# Antibody swaps against a FliG domain protein

The target is a FliG C-terminal domain-containing protein from Bdellovibrionota: MSQKNSENGVYINGKRQVIELLQKMDSADKARLLKNLRTRNPALAKELTESCISFESIWDLDDSCLKTVVSQVQPAILGLALSLVHVKNQRRALSLISREMALKAFDIMQKDLTGNRNECFRAQQKVLELALNLHRNRIIQFY

The starting antibody Fv, with VH and VL each numbered sequentially: VH: QVQLVQSGPEVKKPGTSMKISCKASGFDLDDYLIQWVRQARGQRLEWIGWIILGSGETNYAQKFQERVTITRDMSTSTAYMELSSLRSEDTAVYYCAALHYVFMDFIYWGQGTLVTVSS VL: DIQMTQSPSSLSASVGDRVTITCRASQSINNEINWYQQKPGRAPKLLIYADDELKSGVPSRFSGSGSGTDFTLTISSLQPEDFATYYCQQGLYFKLTFGQGTKLEIK

Backbone model:
Amino acid sequence: MSQKNSENGVYINGKRQVIELLQKMDSADKARLLKNLRTRNPALAKELTESCISFESIWDLDDSCLKTVVSQVQPAILGLALSLVHVKNQRRALSLISREMALKAFDIMQKDLTGNRNECFRAQQKVLELALNLHRNRIIQFY
Amino acid sequence: QVQLVQSGPEVKKPGTSMKISCKASGFDLDDYLIQWVRQARGQRLEWIGWIILGSGETNYAQKFQERVTITRDMSTSTAYMELSSLRSEDTAVYYCAALHYVFMDFIYWGQGTLVTVSS
Amino acid sequence: DIQMTQSPSSLSASVGDRVTITCRASQSINNEINWYQQKPGRAPKLLIYADDELKSGVPSRFSGSGSGTDFTLTISSLQPEDFATYYCQQGLYFKLTFGQGTKLEIK
Repeated sequence: MSQKNSENGVYINGKRQVIELLQKMDSADKARLLKNLRTRNPALAKELTESCISFESIWDLDDSCLKTVVSQVQPAILGLALSLVHVKNQRRALSLISREMALKAFDIMQKDLTGNRNECFRAQQKVLELALNLHRNRIIQFY
Repeated sequence: QVQLVQSGPEVKKPGTSMKISCKASGFDLDDYLIQWVRQARGQRLEWIGWIILGSGETNYAQKFQERVTITRDMSTSTAYMELSSLRSEDTAVYYCAALHYVFMDFIYWGQGTLVTVSS
Repeated sequence: DIQMTQSPSSLSASVGDRVTITCRASQSINNEINWYQQKPGRAPKLLIYADDELKSGVPSRFSGSGSGTDFTLTISSLQPEDFATYYCQQGLYFKLTFGQGTKLEIK
């Protein structure tokens, strides 16, 4: 919450501007900045990290964290979520789960899902919500 | 090491059927799609369909759906592709290929089978 | 179904030349595109998979790039063994579609 101040100066909303900067950074630079901020201001670093996380952030997770996320998704949901994702990310996710789960996800993914884009995006949101929950519970770490 | 060996060339009359075998060895076949592709002289490669040897699940290109049957024999690790109601335009080299559904660089081709359809 | 339009259909070039071949997909294909080399009487040989990944054993003069619907195979310095026909292939939904090919010939 803002405070009344005699500064009356041009205060830029530092949090919003930092979030916008972080969103433009590559993953390595973003991770480095957030790591340094965690040393000085852990609460702000946590808040900024969570504000920057989107479905695309999942691909920045290391293999151990990614495996944890995708292994907990129902296979049909995972299949929908992966169907239109960049092929490298899609196949990386499939390589990290059990063979049984991968074959079940494959069964969804081999269907023509052009008319199901909204279902795929909703599945991606479910995966993101799971990943954010795991992050908040300190089971995985973004950045 | 994966190897795919196809049956030999065939000469067929229009209106008949042909059946090509593709014997696979040297790998765990449950993780591969056994693809069938053909190439007429001077034409592009044309996808016909695939089968998973372990489950028997198939997927056919729409153009071939009414005439093609892809099957397998688990005891010999062999896939078969049968095309019925042959026409002269079905003259082509037919290939099988094993493609891993996760690892895209795991792809192996059979040697090809020439099928000639002429009266 | 997804259609792949490859250009040029044929190309004449000299040893040492840089060659670029393009493919356009009729819709976005999540960068699931492969490039093959085919010589007469032989099965296709995989060069590039997943847009830009070089298959093991393929010379580094071959490279791939692209995004969305437009994809490119580049040969940085042609060698005598590179004269062949080249195909792009997409595999979205695990259904294969090939371009019509580019025949690369000696000038």

Every structure and outcome here is a computed prediction, with nothing measured at the bench.

## The VH loops and target Arg99 to Gln110

Does a variant with VH Glu57 to Gln, Tyr101 to Phe and Val102 to Ile hold the target more tightly? VH Glu57 lies near target Asp107 and hydrogen-bonds to Gln110. VH Tyr101 rests on target Ala102, Leu103 and Phe106, and VH Val102 on target Leu94 and Ser95.

Seemingly yes: the predicted grip tightens, making this the running best. VH Phe101 and Ile102 keep those contacts, while VH Gln57 only brushes the target. Relief of charge repulsion may help, though no swap is tested alone.

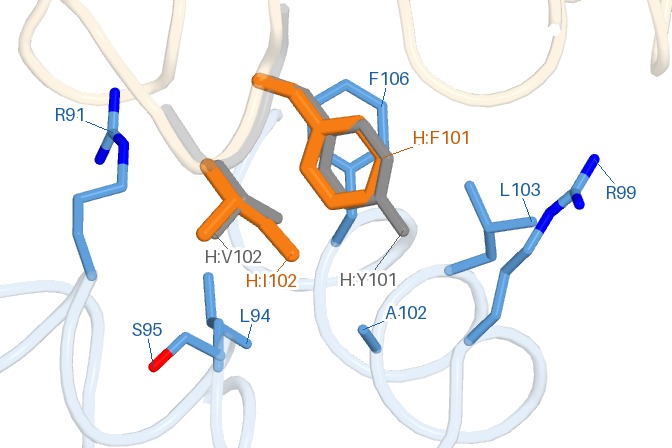
VH Tyr101 to Phe and Val102 to Ile by target Leu94, Ser95 and Phe106, with old side chains gray, new ones orange and target residues blue. Here and below, any dashes link polar atoms that lie close in one sampled model; the text follows the consensus of the predictions, so the two can differ.

What do VH Asp31 to Gly, Phe101 to Tyr and Ile102 to Leu do to the strength of the complex? VH Asp31 forms a salt bridge with target Arg99, and the other two cover the patch around target Leu94 and Phe106.

They are predicted to weaken it. VH Gly31 scarcely reaches target Arg99, VH Asp30 also loses its bridge there, and VH Tyr101 leaves target Phe106. Lost charge pairing is one plausible cause.

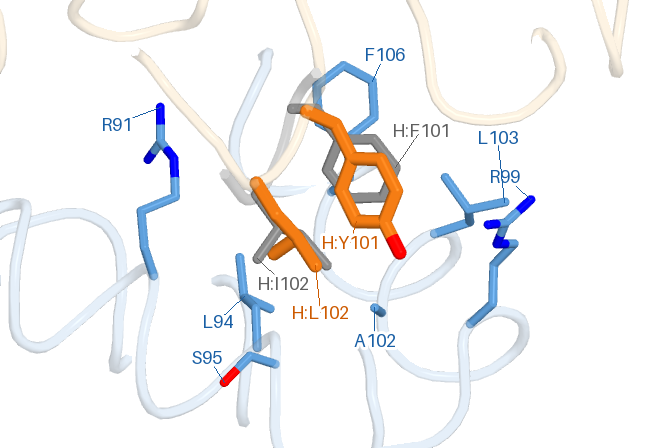
VH Phe101 to Tyr and Ile102 to Leu by target Leu94, Arg99 and Phe106.

If VH Ile52 to Leu and Phe101 to Leu are made, does binding suffer? Both old residues lean on target Phe106.

No, predicted binding holds steady, and the running best stays. Both leucines reach target Phe106, although VH Leu101 gives up target Ala102 and Leu103. An aromatic ring therefore seems dispensable here.

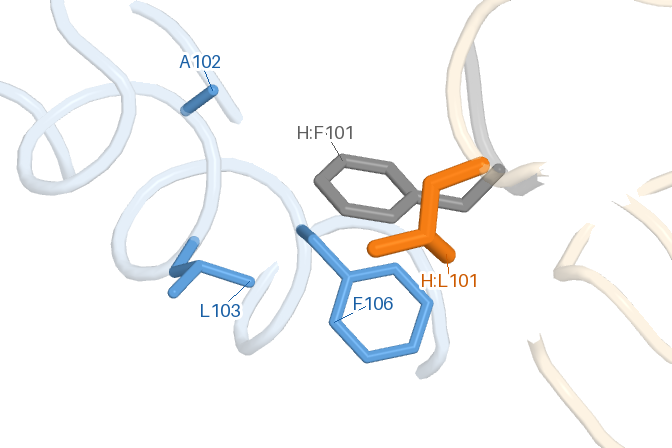
VH Phe101 to Leu by target Ala102, Leu103 and Phe106.

## Both chains along target Ser83 to Gln110

Is binding gained or reduced with VH Asp31 to Trp and VL Asn31 to Thr? The aspartate pairs with target Arg99, and the asparagine lies against target His86.

It is sharply reduced in the prediction. The antibody cannot be placed reliably, so its new contacts are unknown. Trading a salt bridge for a bulky ring may contribute.

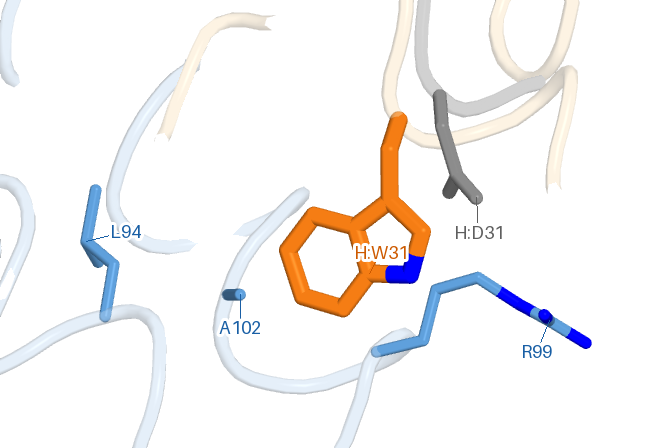
VH Asp31 to Trp by target Leu94, Arg99 and Ala102.

Do VH Asn59 to Ser and VL Asn31 to Val leave the target bound more firmly than the running best does? VH Asn59 hydrogen-bonds to target Gln110, while VL Asn31 meets target His86.

No, far less firmly as modelled, with no trustworthy arrangement to inspect. Both replacements of VL Asn31 branch close to the backbone and may fit poorly, but each comes with another swap.

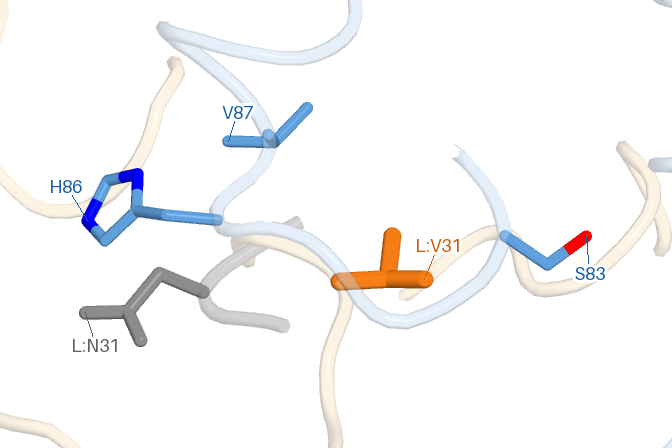
VL Asn31 to Val, laid onto the earlier design's pose, by target Ser83, His86 and Val87.

What would you anticipate from VH Gln57 to Ser, VH Met104 to Val and VL Leu92 to Gln? The methionine nestles against target Val87 and Arg91, while the other two only graze the target.

A steep decline is predicted, and the geometry is uncertain. Valine may be too short to replace methionine, but no contacts are available to confirm that.

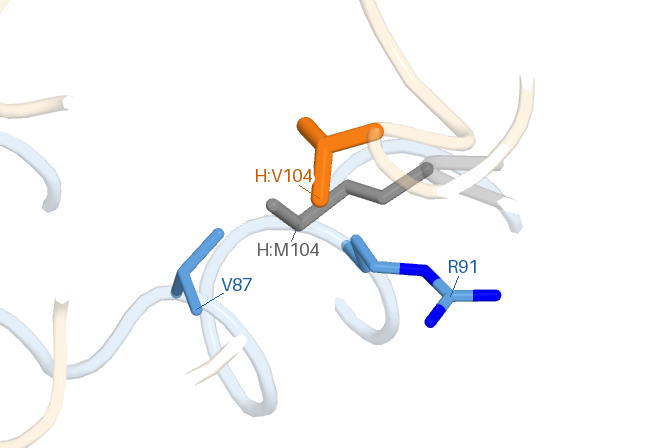
VH Met104 to Val by target Val87 and Arg91.

## The third loops of VH and VL

Does the variant with VH Phe101 to Asp and VL Leu92 to Phe hold on more tightly? VH Phe101 covers target Ala102, Leu103 and Phe106, and VL Leu92 skims target Ser83.

Seemingly not; its modelled grip loosens greatly. VH Asp101 bridges to target Arg99, but VH Asp28 and Asp30 lose their own bridges, and VL Phe92 adds little. The new charge probably displaces existing pairs while leaving a hydrophobic patch uncovered.

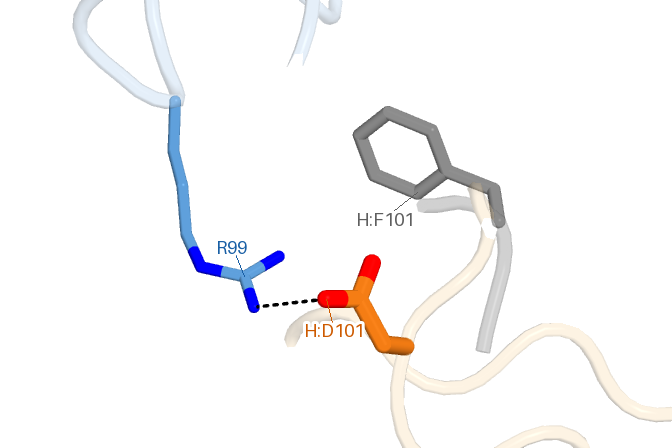
VH Phe101 to Asp by target Arg99, with the old binder laid onto the new pose.

What do VH Ile102 to Leu and VL Tyr93 to Asn do to the complex? The isoleucine touches target Leu94 and Ser95. The tyrosine lies across target Leu84 and Lys111 through Leu113, hydrogen-bonding to the Thr114 backbone.

They weaken it greatly in the prediction. VL Asn93 bonds to the target backbone at Met109 and Lys111, but VH Leu102 and Phe103 no longer cover target Ser95. The new bonds apparently cannot repay the packing lost in both loops.

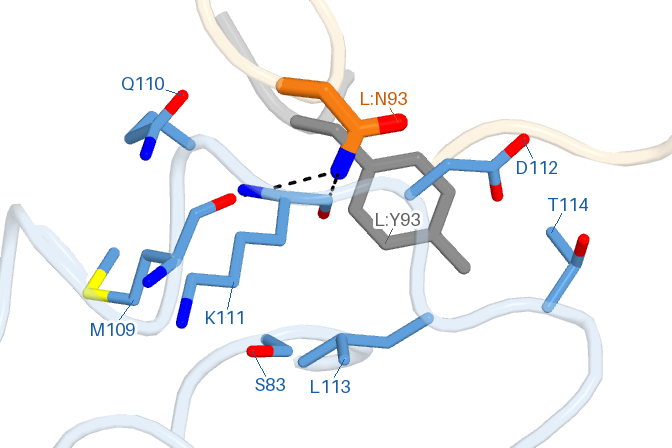
VL Tyr93 to Asn by target Met109 through Thr114.

If those same residues change instead by VH Ile102 to Thr and VL Tyr93 to Lys, does binding suffer?

Yes, predicted binding suffers badly, and no dependable structure emerges. Threonine may be too polar for target Leu94, or lysine may repel target Lys111, but both ideas are conjecture.

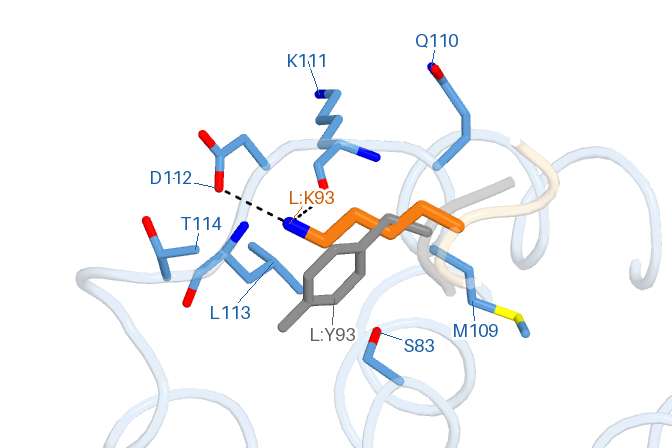
VL Tyr93 to Lys by target Met109 through Thr114.

Is binding gained or reduced with VL Tyr93 to Gln and Phe94 to Gly? The tyrosine covers the target loop around Lys111, and the phenylalanine contacts target Arg91, Phe106, Met109 and Gln110.

Gained, by prediction, and this becomes the running best. Both new residues make only glancing contact. Elsewhere, VH Ser55 and Gln57 gain hydrogen bonds to target Asp107, and VL Asn30 gains one to target Gln90, while VH Trp50 leaves target Phe106. Removing both rings may let the antibody settle differently.

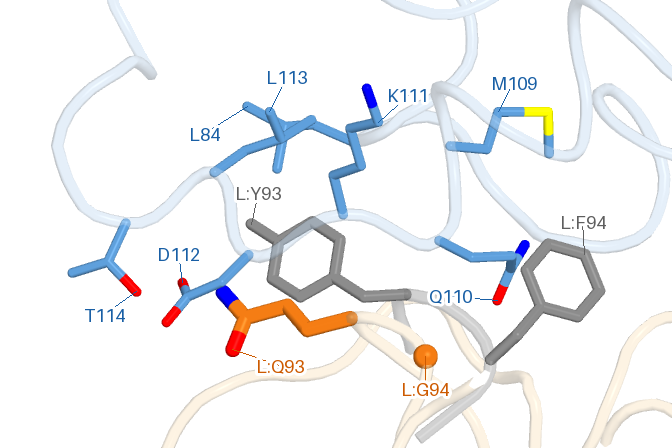
VL Tyr93 to Gln and Phe94 to Gly by target Leu84 and Met109 through Thr114.

## The charged contacts and the central patch

Do VH Asp30 to Ile and VL Glu32 to Asn leave the target more firmly bound? VH Asp30 now only grazes target Arg99 and Leu103, while VL Glu32 touches target Val87 and bridges to Arg91.

No, about as firmly as modelled, so neither swap is kept. VH Ile30 settles on target Leu103, and VL Asn32 keeps the Val87 contact but loses the bridge. The gain and loss may cancel.

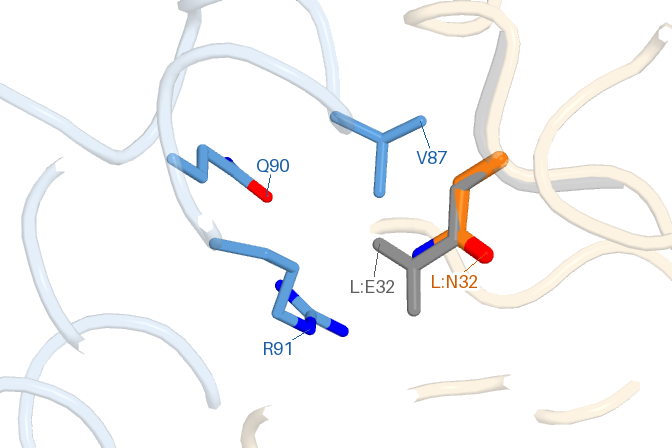
VL Glu32 to Asn by target Val87, Gln90 and Arg91.

What would you expect from VH Asp31 to Ile and VL Ala50 to Gly? The aspartate still pairs with target Arg99, and the alanine lightly touches target Val87 and Lys88.

A decline in predicted binding. VH Ile31 meets target Arg99 without balancing its charge, and VH Leu33 and Met104 lose their packing. Every variant lacking VH Asp31 fares worse, suggesting that its charge matters, though none isolates it.

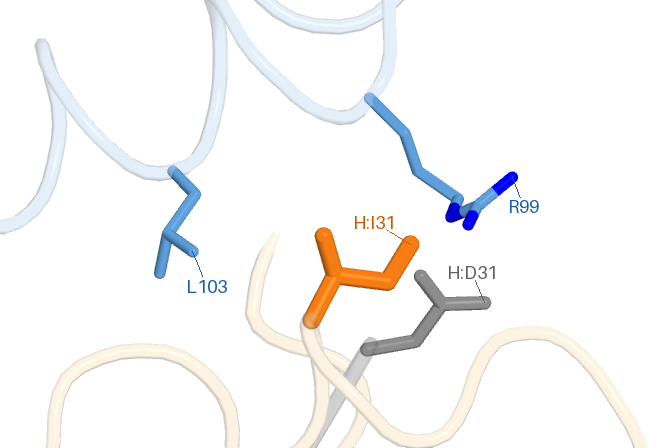
VH Asp31 to Ile by target Arg99 and Leu103.

Does a variant with VH Phe101 to Met and Ile102 to Met grip more tightly? The old pair covers target Leu94, Ser95, Ala102, Leu103 and Phe106.

Seemingly not; the computed grip is far looser, and the placement is too doubtful to read. Methionine is hydrophobic but flexible, so side-chain shape may matter here too.

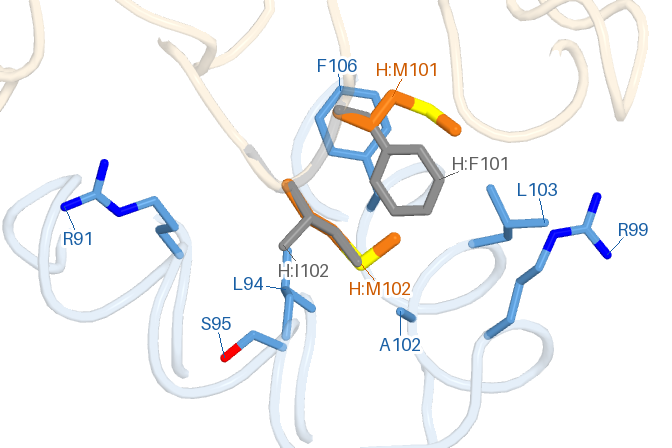
VH Phe101 to Met and Ile102 to Met by target Leu94, Leu103 and Phe106.

What do VH Asn59 to Val and VL Asp52 to Trp do to the strength of the complex? The asparagine bonds to the backbone of target Gln110, and the aspartate bridges to target Lys88.

They are predicted to weaken it severely. VH Val59 hardly reaches target Gln110, and VL Trp52 finds no lasting partner. Losing both polar links is a likely cause.

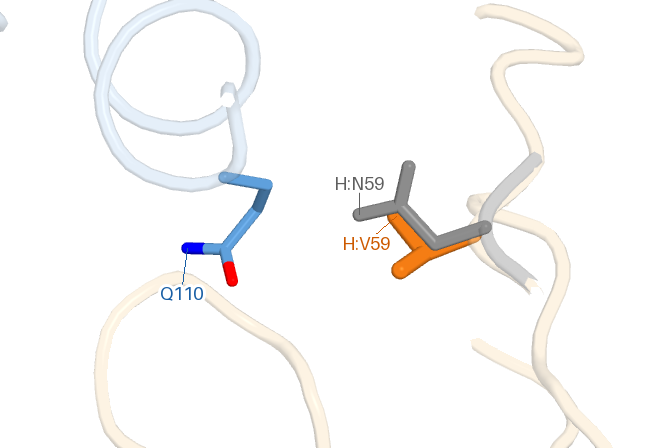
VH Asn59 to Val by target Gln110.

## The whole interface

The overall best carries VH Glu57 to Gln, Tyr101 to Phe and Val102 to Ile, plus VL Tyr93 to Gln and Phe94 to Gly. It is predicted to bind far better than the start, with a confidently modelled interface.

Its sequence: VH: QVQLVQSGPEVKKPGTSMKISCKASGFDLDDYLIQWVRQARGQRLEWIGWIILGSGQTNYAQKFQERVTITRDMSTSTAYMELSSLRSEDTAVYYCAALHFIFMDFIYWGQGTLVTVSS VL: DIQMTQSPSSLSASVGDRVTITCRASQSINNEINWYQQKPGRAPKLLIYADDELKSGVPSRFSGSGSGTDFTLTISSLQPEDFATYYCQQGLQGKLTFGQGTKLEIK

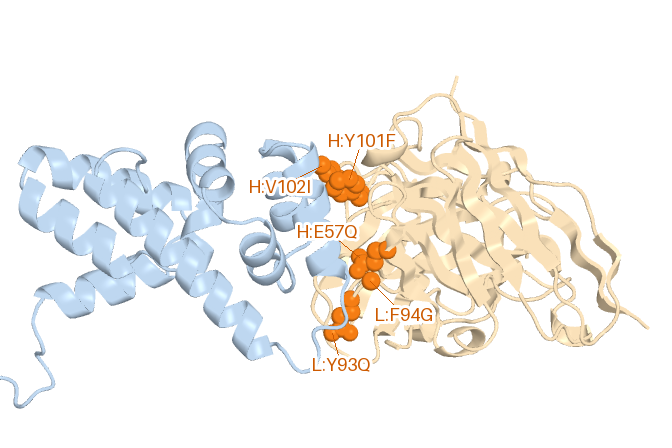
The final complex, with the target pale blue, the binder pale orange and side chains that differ from the start as orange spheres.

What does this target want from a binder? The predictions favor a hydrophobic center: Phe or perhaps Leu at VH 101 against target Phe106, Ile at VH 102 against target Leu94, and Met at VH 104 against target Val87. Around it they favor acids, with VH Asp28 and Asp31 facing target Arg99, and VL Asp52 and Glu53 facing target Lys88.

Neutral polar residues complete the modelled fit: VH Ser55, Gln57 and Asn59 near target Asp107 and Gln110, and VL Asn30 and Asn31 near target His86. VL Gln93 and Gly94 are favored as a pair.

Since swaps always come in groups, the warnings are tentative. The predictions argue against removing the acid at VH 31 or VL 52, putting polar residues or paired methionines at VH 101 and 102, shortening VH Met104, or placing Thr or Val at VL 31.